The starting design was a 63-residue minibinder whose two helices lay against a methyltransferase domain from Actinomycetota.

Target sequence: MQDATTKIAHRLLGPLTGRRILDLGCAGGKASVEFARGGATVLAVDSSAEAVEATRALAERGDVRFEVHHADLAELAFLRADSIDAAYSDGAFAEVPNLARVFRQVHRVLRPGSPLVMLMPHPFSALTTLSSDSTPSFDDVVRPTILSFTEVFTELVRAGFRIDTLLEPELPATDGRDLGCVVLRARKEGV

Starting binder: MTEKEKLVLEVLKNRQDLRKIVQEWLDKESDDPMSNILRTLLKIIENTIKEIKKILKKVKEKN

The predicted pose of the binder on its target:
């Protein structure tokens, strides 16, 4: 059901049981439900009302309960400092307008030493577009790949994170899908 | 030169320039986990350059 990249990202979070897990940009709720089934206390956040509703519906169908918040990822005031055991994001940061503030808020709410695990588009994801018969703009090819990643890298470090893992998982043989993702783990320093 | 070929060349140049920047970051980095992260990023960029060159070759053959 999940691809190999998603499984690796979930493993990098560490144990789920008894831990408070923040799902940033929870979308339709698949990861949140999985974490809850794994014994986590989940806090799911999305800026889209549609995503929040879909997450709540999926939780109900899956017979799990967790908090779902309709909020800007830069506005986590409803969470206390040092209260979250791990944070997860599957692609939520690609076009966030104030990435620096998002990472400051995530850093604030994470307990010292705790991880933020995120999936980001692989730089190859744009190559399919470039190889097509269309002629897209330069920005359409360049912006979603390396430039976005280096911005994420820079702003994580500025917010006080240490990046300790960057993986380029080999995609499973899922014919017809060019799922160009990288997995990044950053940690709030323990001191 | 076609519009597509010009686009592919511009993207290639952009990635080659980015490789240079990341290499400069790596050259200044000391012996810690960050060097390994930068090496991984550099490999990703280099693989992207290789694929762009394949695309360029195919675009030139579509005359």
């Amino acid at each position: 059901m999940q691809d190999a990249t998603t499984k690796i990202a979930h493993r990098l979070l560490g144990p789920l049981t008894g831990r408070r897990i923040l799902d940033l940009g929870c979308a339709g709720g698949k990861a949140s439900v999985e974490f809850a089934r794994g014994g986590a206390t989940v806090l799911a956040v999305d800026s889209s009302a549609e995503a929040v509703e879909a997450t709540r519906a999926l939780a109900e169908r899956g017979d799990v309960r967790f908090e779902v918040h309709h909020a800007d990822l830069a506005e986590l005031a409803f969470l206390r400092a040092d209260s979250i055991d791990a944070a997860y994001s599957d692609g939520a940061f690609a076009e966030v307008p104030n990435l620096a503030r998002v990472f400051r808020q995530v850093h604030r709410v994470l307990r010292p030493g705790s991880p933020l695990v995120m999936l980001m588009p692989h730089p190859f994801s744009a190559l399919t577009t470039l190889s097509s018969d269309s002629t897209p703009s330069f920005d359409d090819v360049v912006r979603p790949t390396i430039l976005s990643f280096t911005e994420v890298f820079t702003e994580l470090v500025r917010a006080g994170f240490r990046i300790d893992t960057l993986l380029e998982p080999e995609l499973p043989a899922t014919d017809g899908r060019d799922l160009g993702c990288v997995v990044l783990r950053a940690r709030k320093e323990g001191v | 030169m076609t519009e597509k070929e010009k686009l592919v060349l511009e993207v290639l140049k952009n990635r080659q320039d980015l490789r240079k920047i990341v290499q400069e970051w790596l050259d200044k980095e000391s012996d810690d986990p960050m060097s390994n992260i930068l090496r991984t990023l550099l490999k990703i960029i280099e693989n992207t350059i290789k694929e762009i060159k394949k695309i360029l070759k195919k675009v030139k053959e579509k005359n």

The binder's first helix ran along the target from Leu130 past Phe138 to Ile146. Its second covered a largely hydrophobic surface that included the target's Phe124, Leu127, Phe153 and Leu166. All structures and changes in binding described here were computed, not measured. Each candidate was compared with the parent sequence, meaning the best design up to that point.

## Candidate 1: position 4

Binder lysine 4, in the first helix, was mutated to isoleucine. The lysine had hydrogen-bonded to the target backbone at Leu130, Ser132 and Ser134. The mutation was predicted to make the binder looser than the parent sequence. No reliable pose emerged, plausibly because a hydrocarbon side chain cannot supply those bonds.

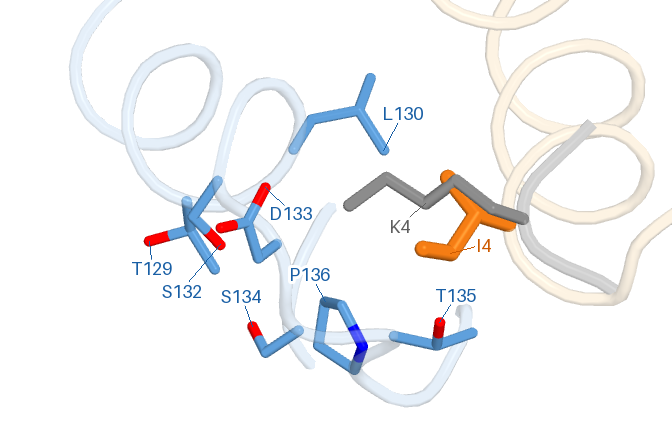
Lysine 4 (gray) to isoleucine (orange), overlaid on the parent pose, with target Leu130, Ser132 and Ser134 in blue. These views use one predicted model apiece and draw its polar contacts as dashes; the text counts only contacts that most of the models share.

## Candidate 2: position 14

Asparagine 14, resting against target Phe138, became glutamate. Predicted binding was maintained. Glutamate kept that contact and reached target Val142, but with no evident benefit, so asparagine stayed.

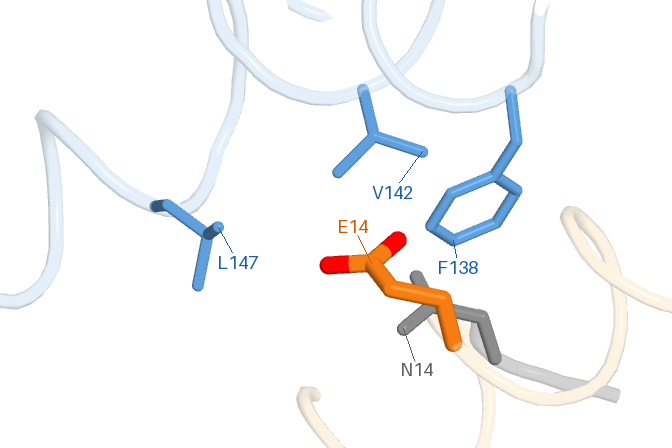
Asparagine 14 to glutamate, beside target Phe138 and Val142.

## Candidate 3: position 48

In the second helix, threonine 48 touched target Phe124 and Leu127 and was changed to valine. The modelled complex appeared as stable as the parent's. Valine sat against target Pro123 and Phe124, and its similar size probably made it an even trade. Threonine was retained.

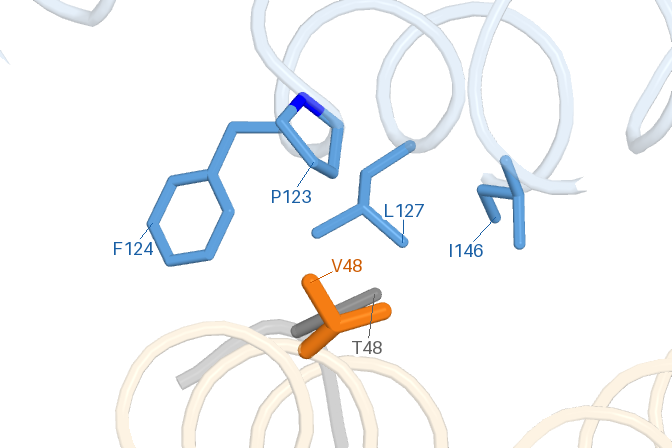
Threonine 48 to valine, near target Pro123, Phe124 and Leu127.

## Candidate 4: positions 14 and 34

This candidate combined asparagine 14 to leucine with methionine 34 to leucine. The original residues had touched target Phe138 and Phe153, respectively. Modelled engagement with the target faded. The binder could not be placed with confidence, and neither mutation could be blamed alone.

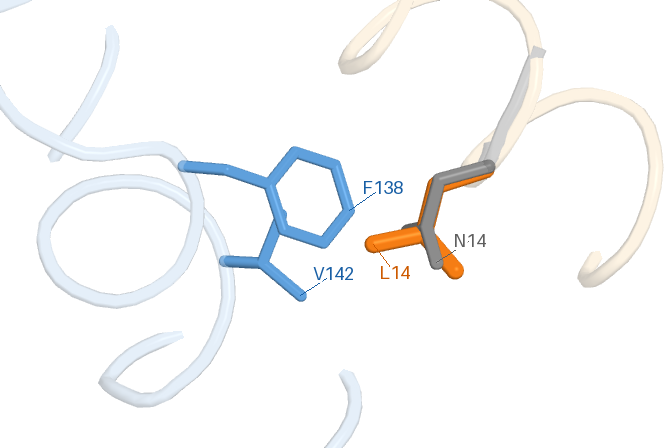
Asparagine 14 to leucine, overlaid on the parent pose near target Phe138 and Val142.

## Candidate 5: position 18

Leucine 18, which leaned from the first helix onto target Ile146, became glutamine. Afterward, the binder was expected to bind far more tightly. Glutamine met target Ser148 and Thr150, and binder Ile21 also reached Thr150. An amide probably suited these hydroxyl-bearing neighbors better than leucine did. This became the parent sequence.

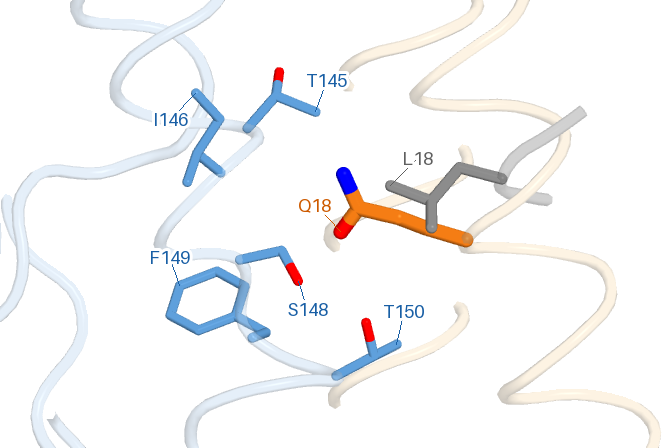
Leucine 18 to glutamine, with target Ile146, Ser148 and Thr150.

## Candidate 6: positions 10 and 62

Glutamate 10 to arginine was paired with lysine 62 to phenylalanine. The glutamate had touched target Phe138, while the lysine had formed a salt bridge with target Asp133. Together, the mutations were predicted to make a tighter binder.

Arg10 kept the Phe138 contact and paired with target Asp139, whereas Phe62 found no lasting partner. The new salt bridge was a plausible cause, though this candidate could not separate the two mutations. Both were carried forward.

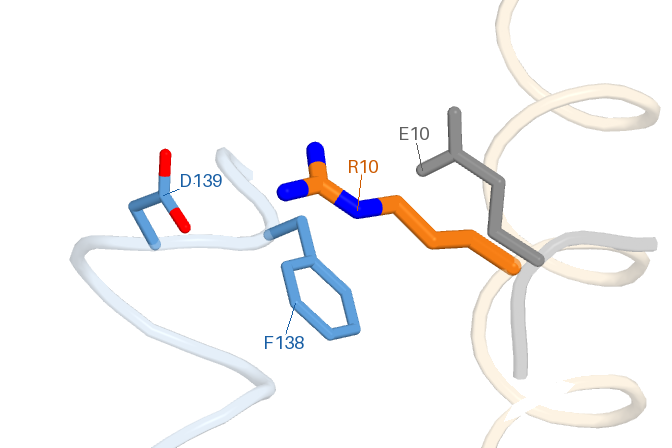
Glutamate 10 to arginine, beside target Phe138 and Asp139.

## Candidate 7: positions 22 and 41

Valine 22, which only grazed target Thr150, became tryptophan. Leucine 41, seated against target Phe149, Phe153 and Leu166, became methionine. With both applied, computed binding was much reduced.

Trp22 reached target Ile146 and Phe149, Met41 lost Leu166, and binder Gln18 lost target Ser148. The bulky ring may have displaced its neighbors, or methionine may have fitted the hydrophobic patch less well.

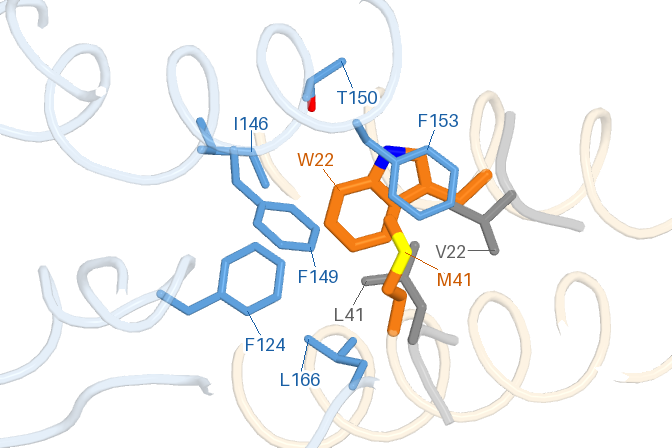
Valine 22 to tryptophan and leucine 41 to methionine, among target Ile146, Phe149, Phe153 and Leu166.

## Candidate 8: position 10

Arginine 10, in contact with target Phe138 and Asp139, was returned to glutamate. The predicted complex appeared less stable than the parent's. Glutamate held neither contact, perhaps because Asp139 repelled it. Since binder Phe62 remained, this supported a contribution from arginine in this sequence.

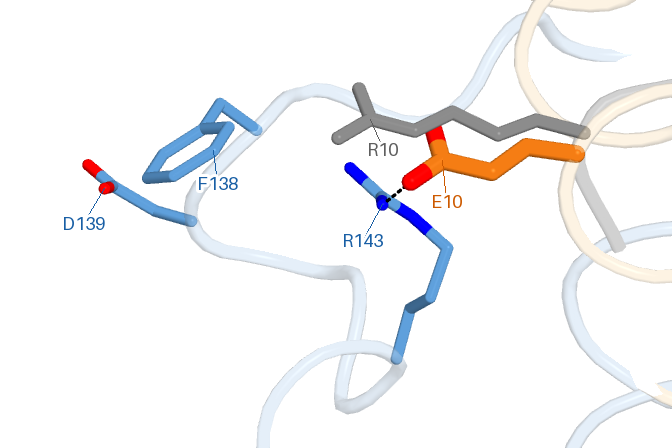
Arginine 10 to glutamate, near target Phe138, Asp139 and Arg143.

## Candidate 9: position 37

Isoleucine 37, on the second helix, was trimmed to alanine. It had touched target Phe153, Ile163, Asp164 and Leu166. Predicted engagement remained steady. Alanine kept only Phe153, but a new salt bridge between binder Glu29 and target Arg162 may have helped compensate. The parent sequence kept isoleucine.

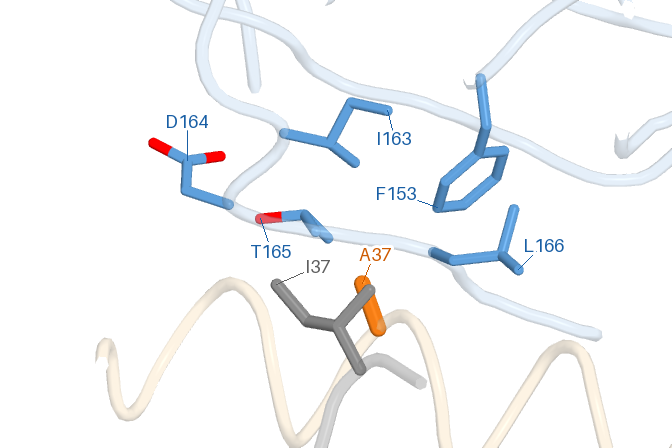
Isoleucine 37 to alanine, with target Phe153, Ile163, Asp164 and Leu166.

## Candidate 10: position 15

Arginine 15, in the first helix, became phenylalanine. It had lain against target Ile146 and hydrogen-bonded to the backbone of Leu147. After the mutation, the binder was predicted to bind more tightly. The ring settled on target Pro123, and the favorable packing of aromatics against proline may have outweighed the lost bond. This became the parent sequence.

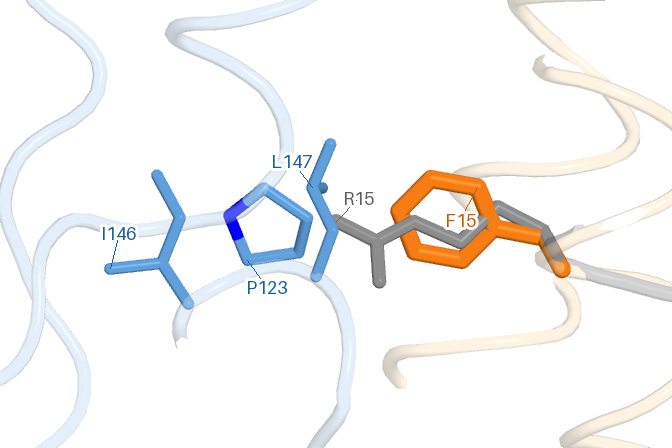
Arginine 15 to phenylalanine, with target Pro123, Ile146 and Leu147.

## Candidate 11: position 10

Arginine 10 to glutamate was tried in the new parent, where the arginine touched only target Phe138. The mutation was expected to leave the binder neither tighter nor looser. Glutamate preserved that contact, and this time there was no salt bridge to lose, which may explain the difference from candidate 8. Arginine stayed.

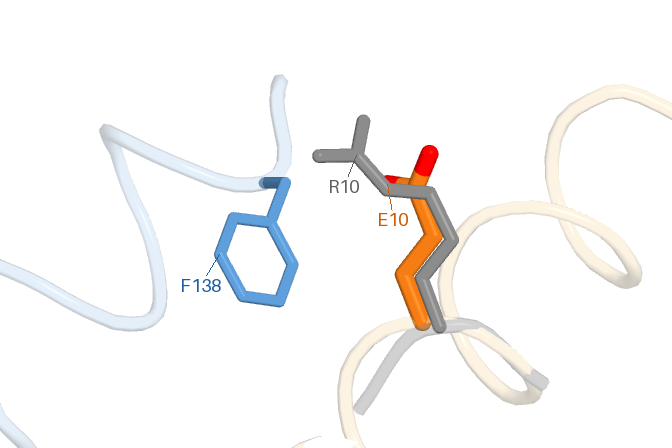
Arginine 10 to glutamate, beside target Phe138.

## Candidate 12: position 18

Glutamine 18 was shortened to asparagine. In this parent it touched target Ser148 and Thr150 and hydrogen-bonded to the backbone of Phe149. Predicted binding was reduced. Asparagine bonded to Thr150 but lost the other partners, suggesting that the amide needed glutamine's extra reach.

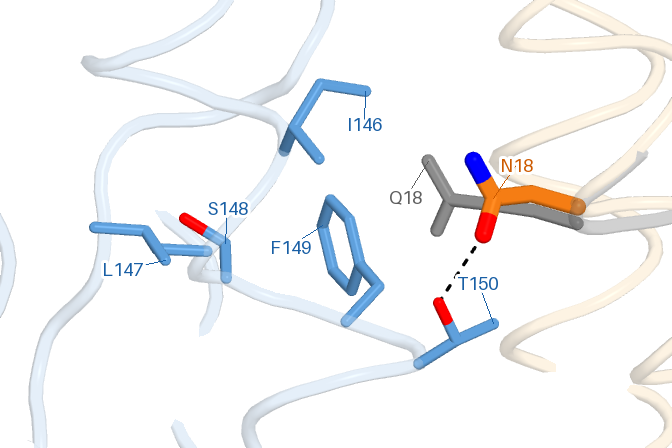
Glutamine 18 to asparagine, with target Ser148, Phe149 and Thr150.

## Candidate 13: position 7

Leucine 7, nestled among target Leu130, Pro136, Phe138 and Val141, became tyrosine. The computed complex appeared as stable as the parent's. Tyrosine exchanged Pro136 and Val141 for target Arg143 and a bond to the backbone of Pro144, while binder Lys4 lost its bond to target Ser134. Gains and losses seemed to cancel, and leucine was kept.

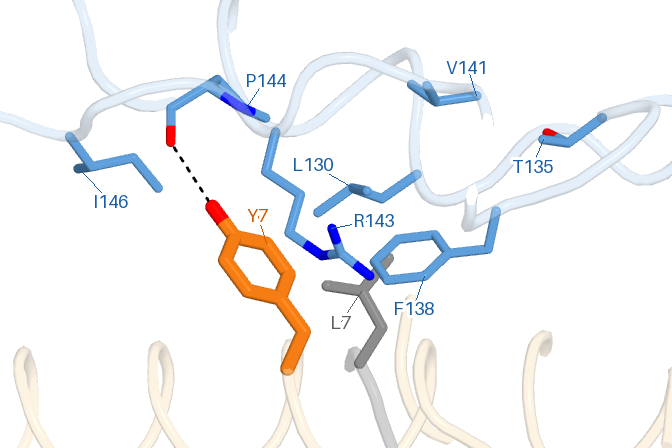
Leucine 7 to tyrosine, among target Leu130, Phe138, Arg143 and Pro144.

## Candidate 14: position 15

Phenylalanine 15, the partner of target Pro123, was mutated to isoleucine. This variant's modelled engagement faded. Isoleucine made no consistent contact, so hydrophobicity without the ring's length and flat face was apparently not enough.

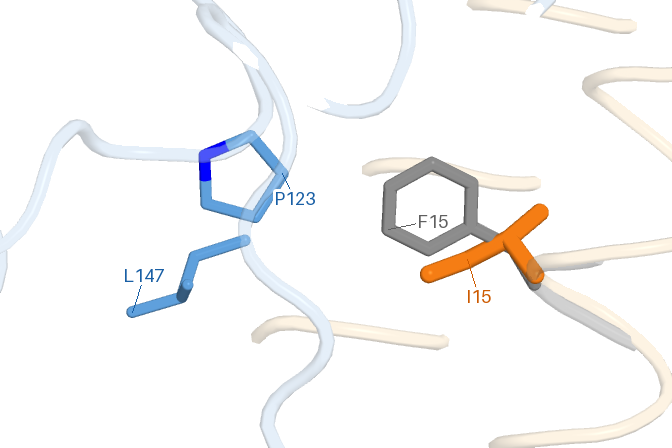
Phenylalanine 15 to isoleucine, near target Pro123 and Leu147.

## Candidate 15: position 38

Leucine 38, which met target Phe153 from the second helix, became glutamine. The binder was predicted to bind as before. Glutamine lost that contact, perhaps at little cost because binder Ile37 and Leu41 also covered the ring. The mutation was not carried forward.

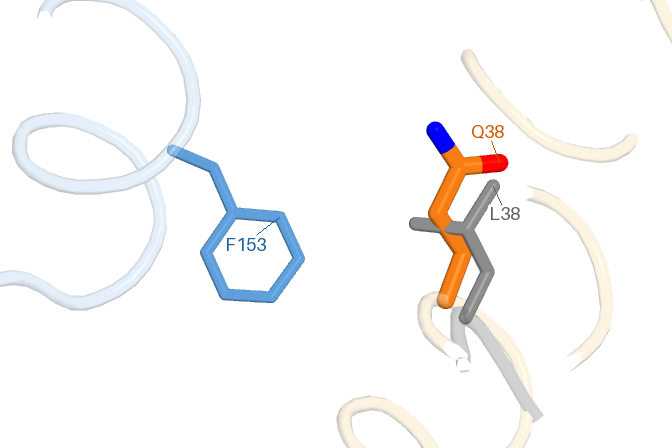
Leucine 38 to glutamine, beside target Phe153.

## Candidate 16: positions 21 and 52

Isoleucine 21 to arginine came with isoleucine 52 to methionine. The isoleucines had touched target Thr150 and Leu127, respectively. The pair was predicted to make the binder looser. Arg21 scarcely reached Thr150, while Met52 kept Leu127 and added target Leu130. Poorer packing at position 21 may have been responsible, but neither mutation was tested alone.

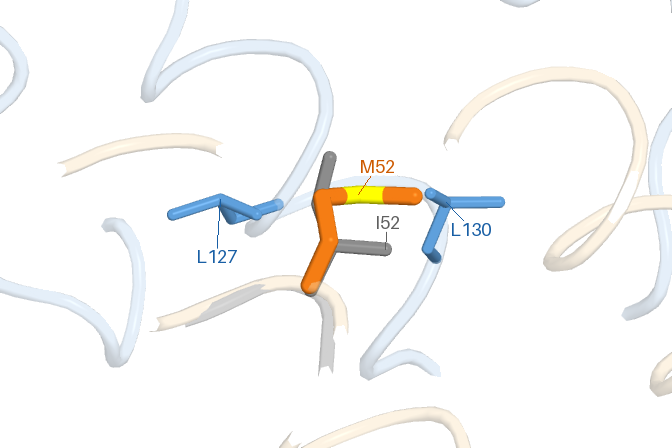
Isoleucine 52 to methionine, with target Leu127 and Leu130.

## What this target wants

The best design was candidate 10, predicted to bind far better than the start. It carried glutamate 10 to arginine, arginine 15 to phenylalanine, leucine 18 to glutamine and lysine 62 to phenylalanine.

Final binder: MTEKEKLVLRVLKNFQDQRKIVQEWLDKESDDPMSNILRTLLKIIENTIKEIKKILKKVKEFN

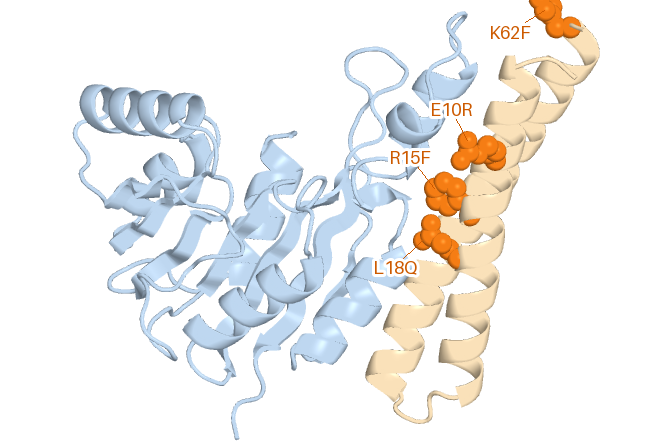
The final complex, with the target pale blue, the binder pale orange and the mutated side chains as orange spheres.

On the binder's first helix, the predictions favored lysine at 4 to bond with the target backbone around Ser132, an aromatic ring at 15 against target Pro123, and glutamine at 18 to reach target Ser148 through Thr150. Arginine at 10 seemed to help only when it paired with target Asp139.

The second helix supplied broad, mostly hydrophobic cover, with binder Leu41 on target Phe149, Phe153 and Leu166, and binder Ile52 and Ile55 on target Leu127. Binder positions 7, 14, 37, 38 and 48 each tolerated a substitution, so extra contacts alone were a poor guide to predicted binding.

The predictions argued against isoleucine at 4 or 15 and against leucine or asparagine at 18. They also disfavored three pairs: leucines at 14 and 34, arginine at 21 with methionine at 52, and, most strongly, tryptophan at 22 with methionine at 41.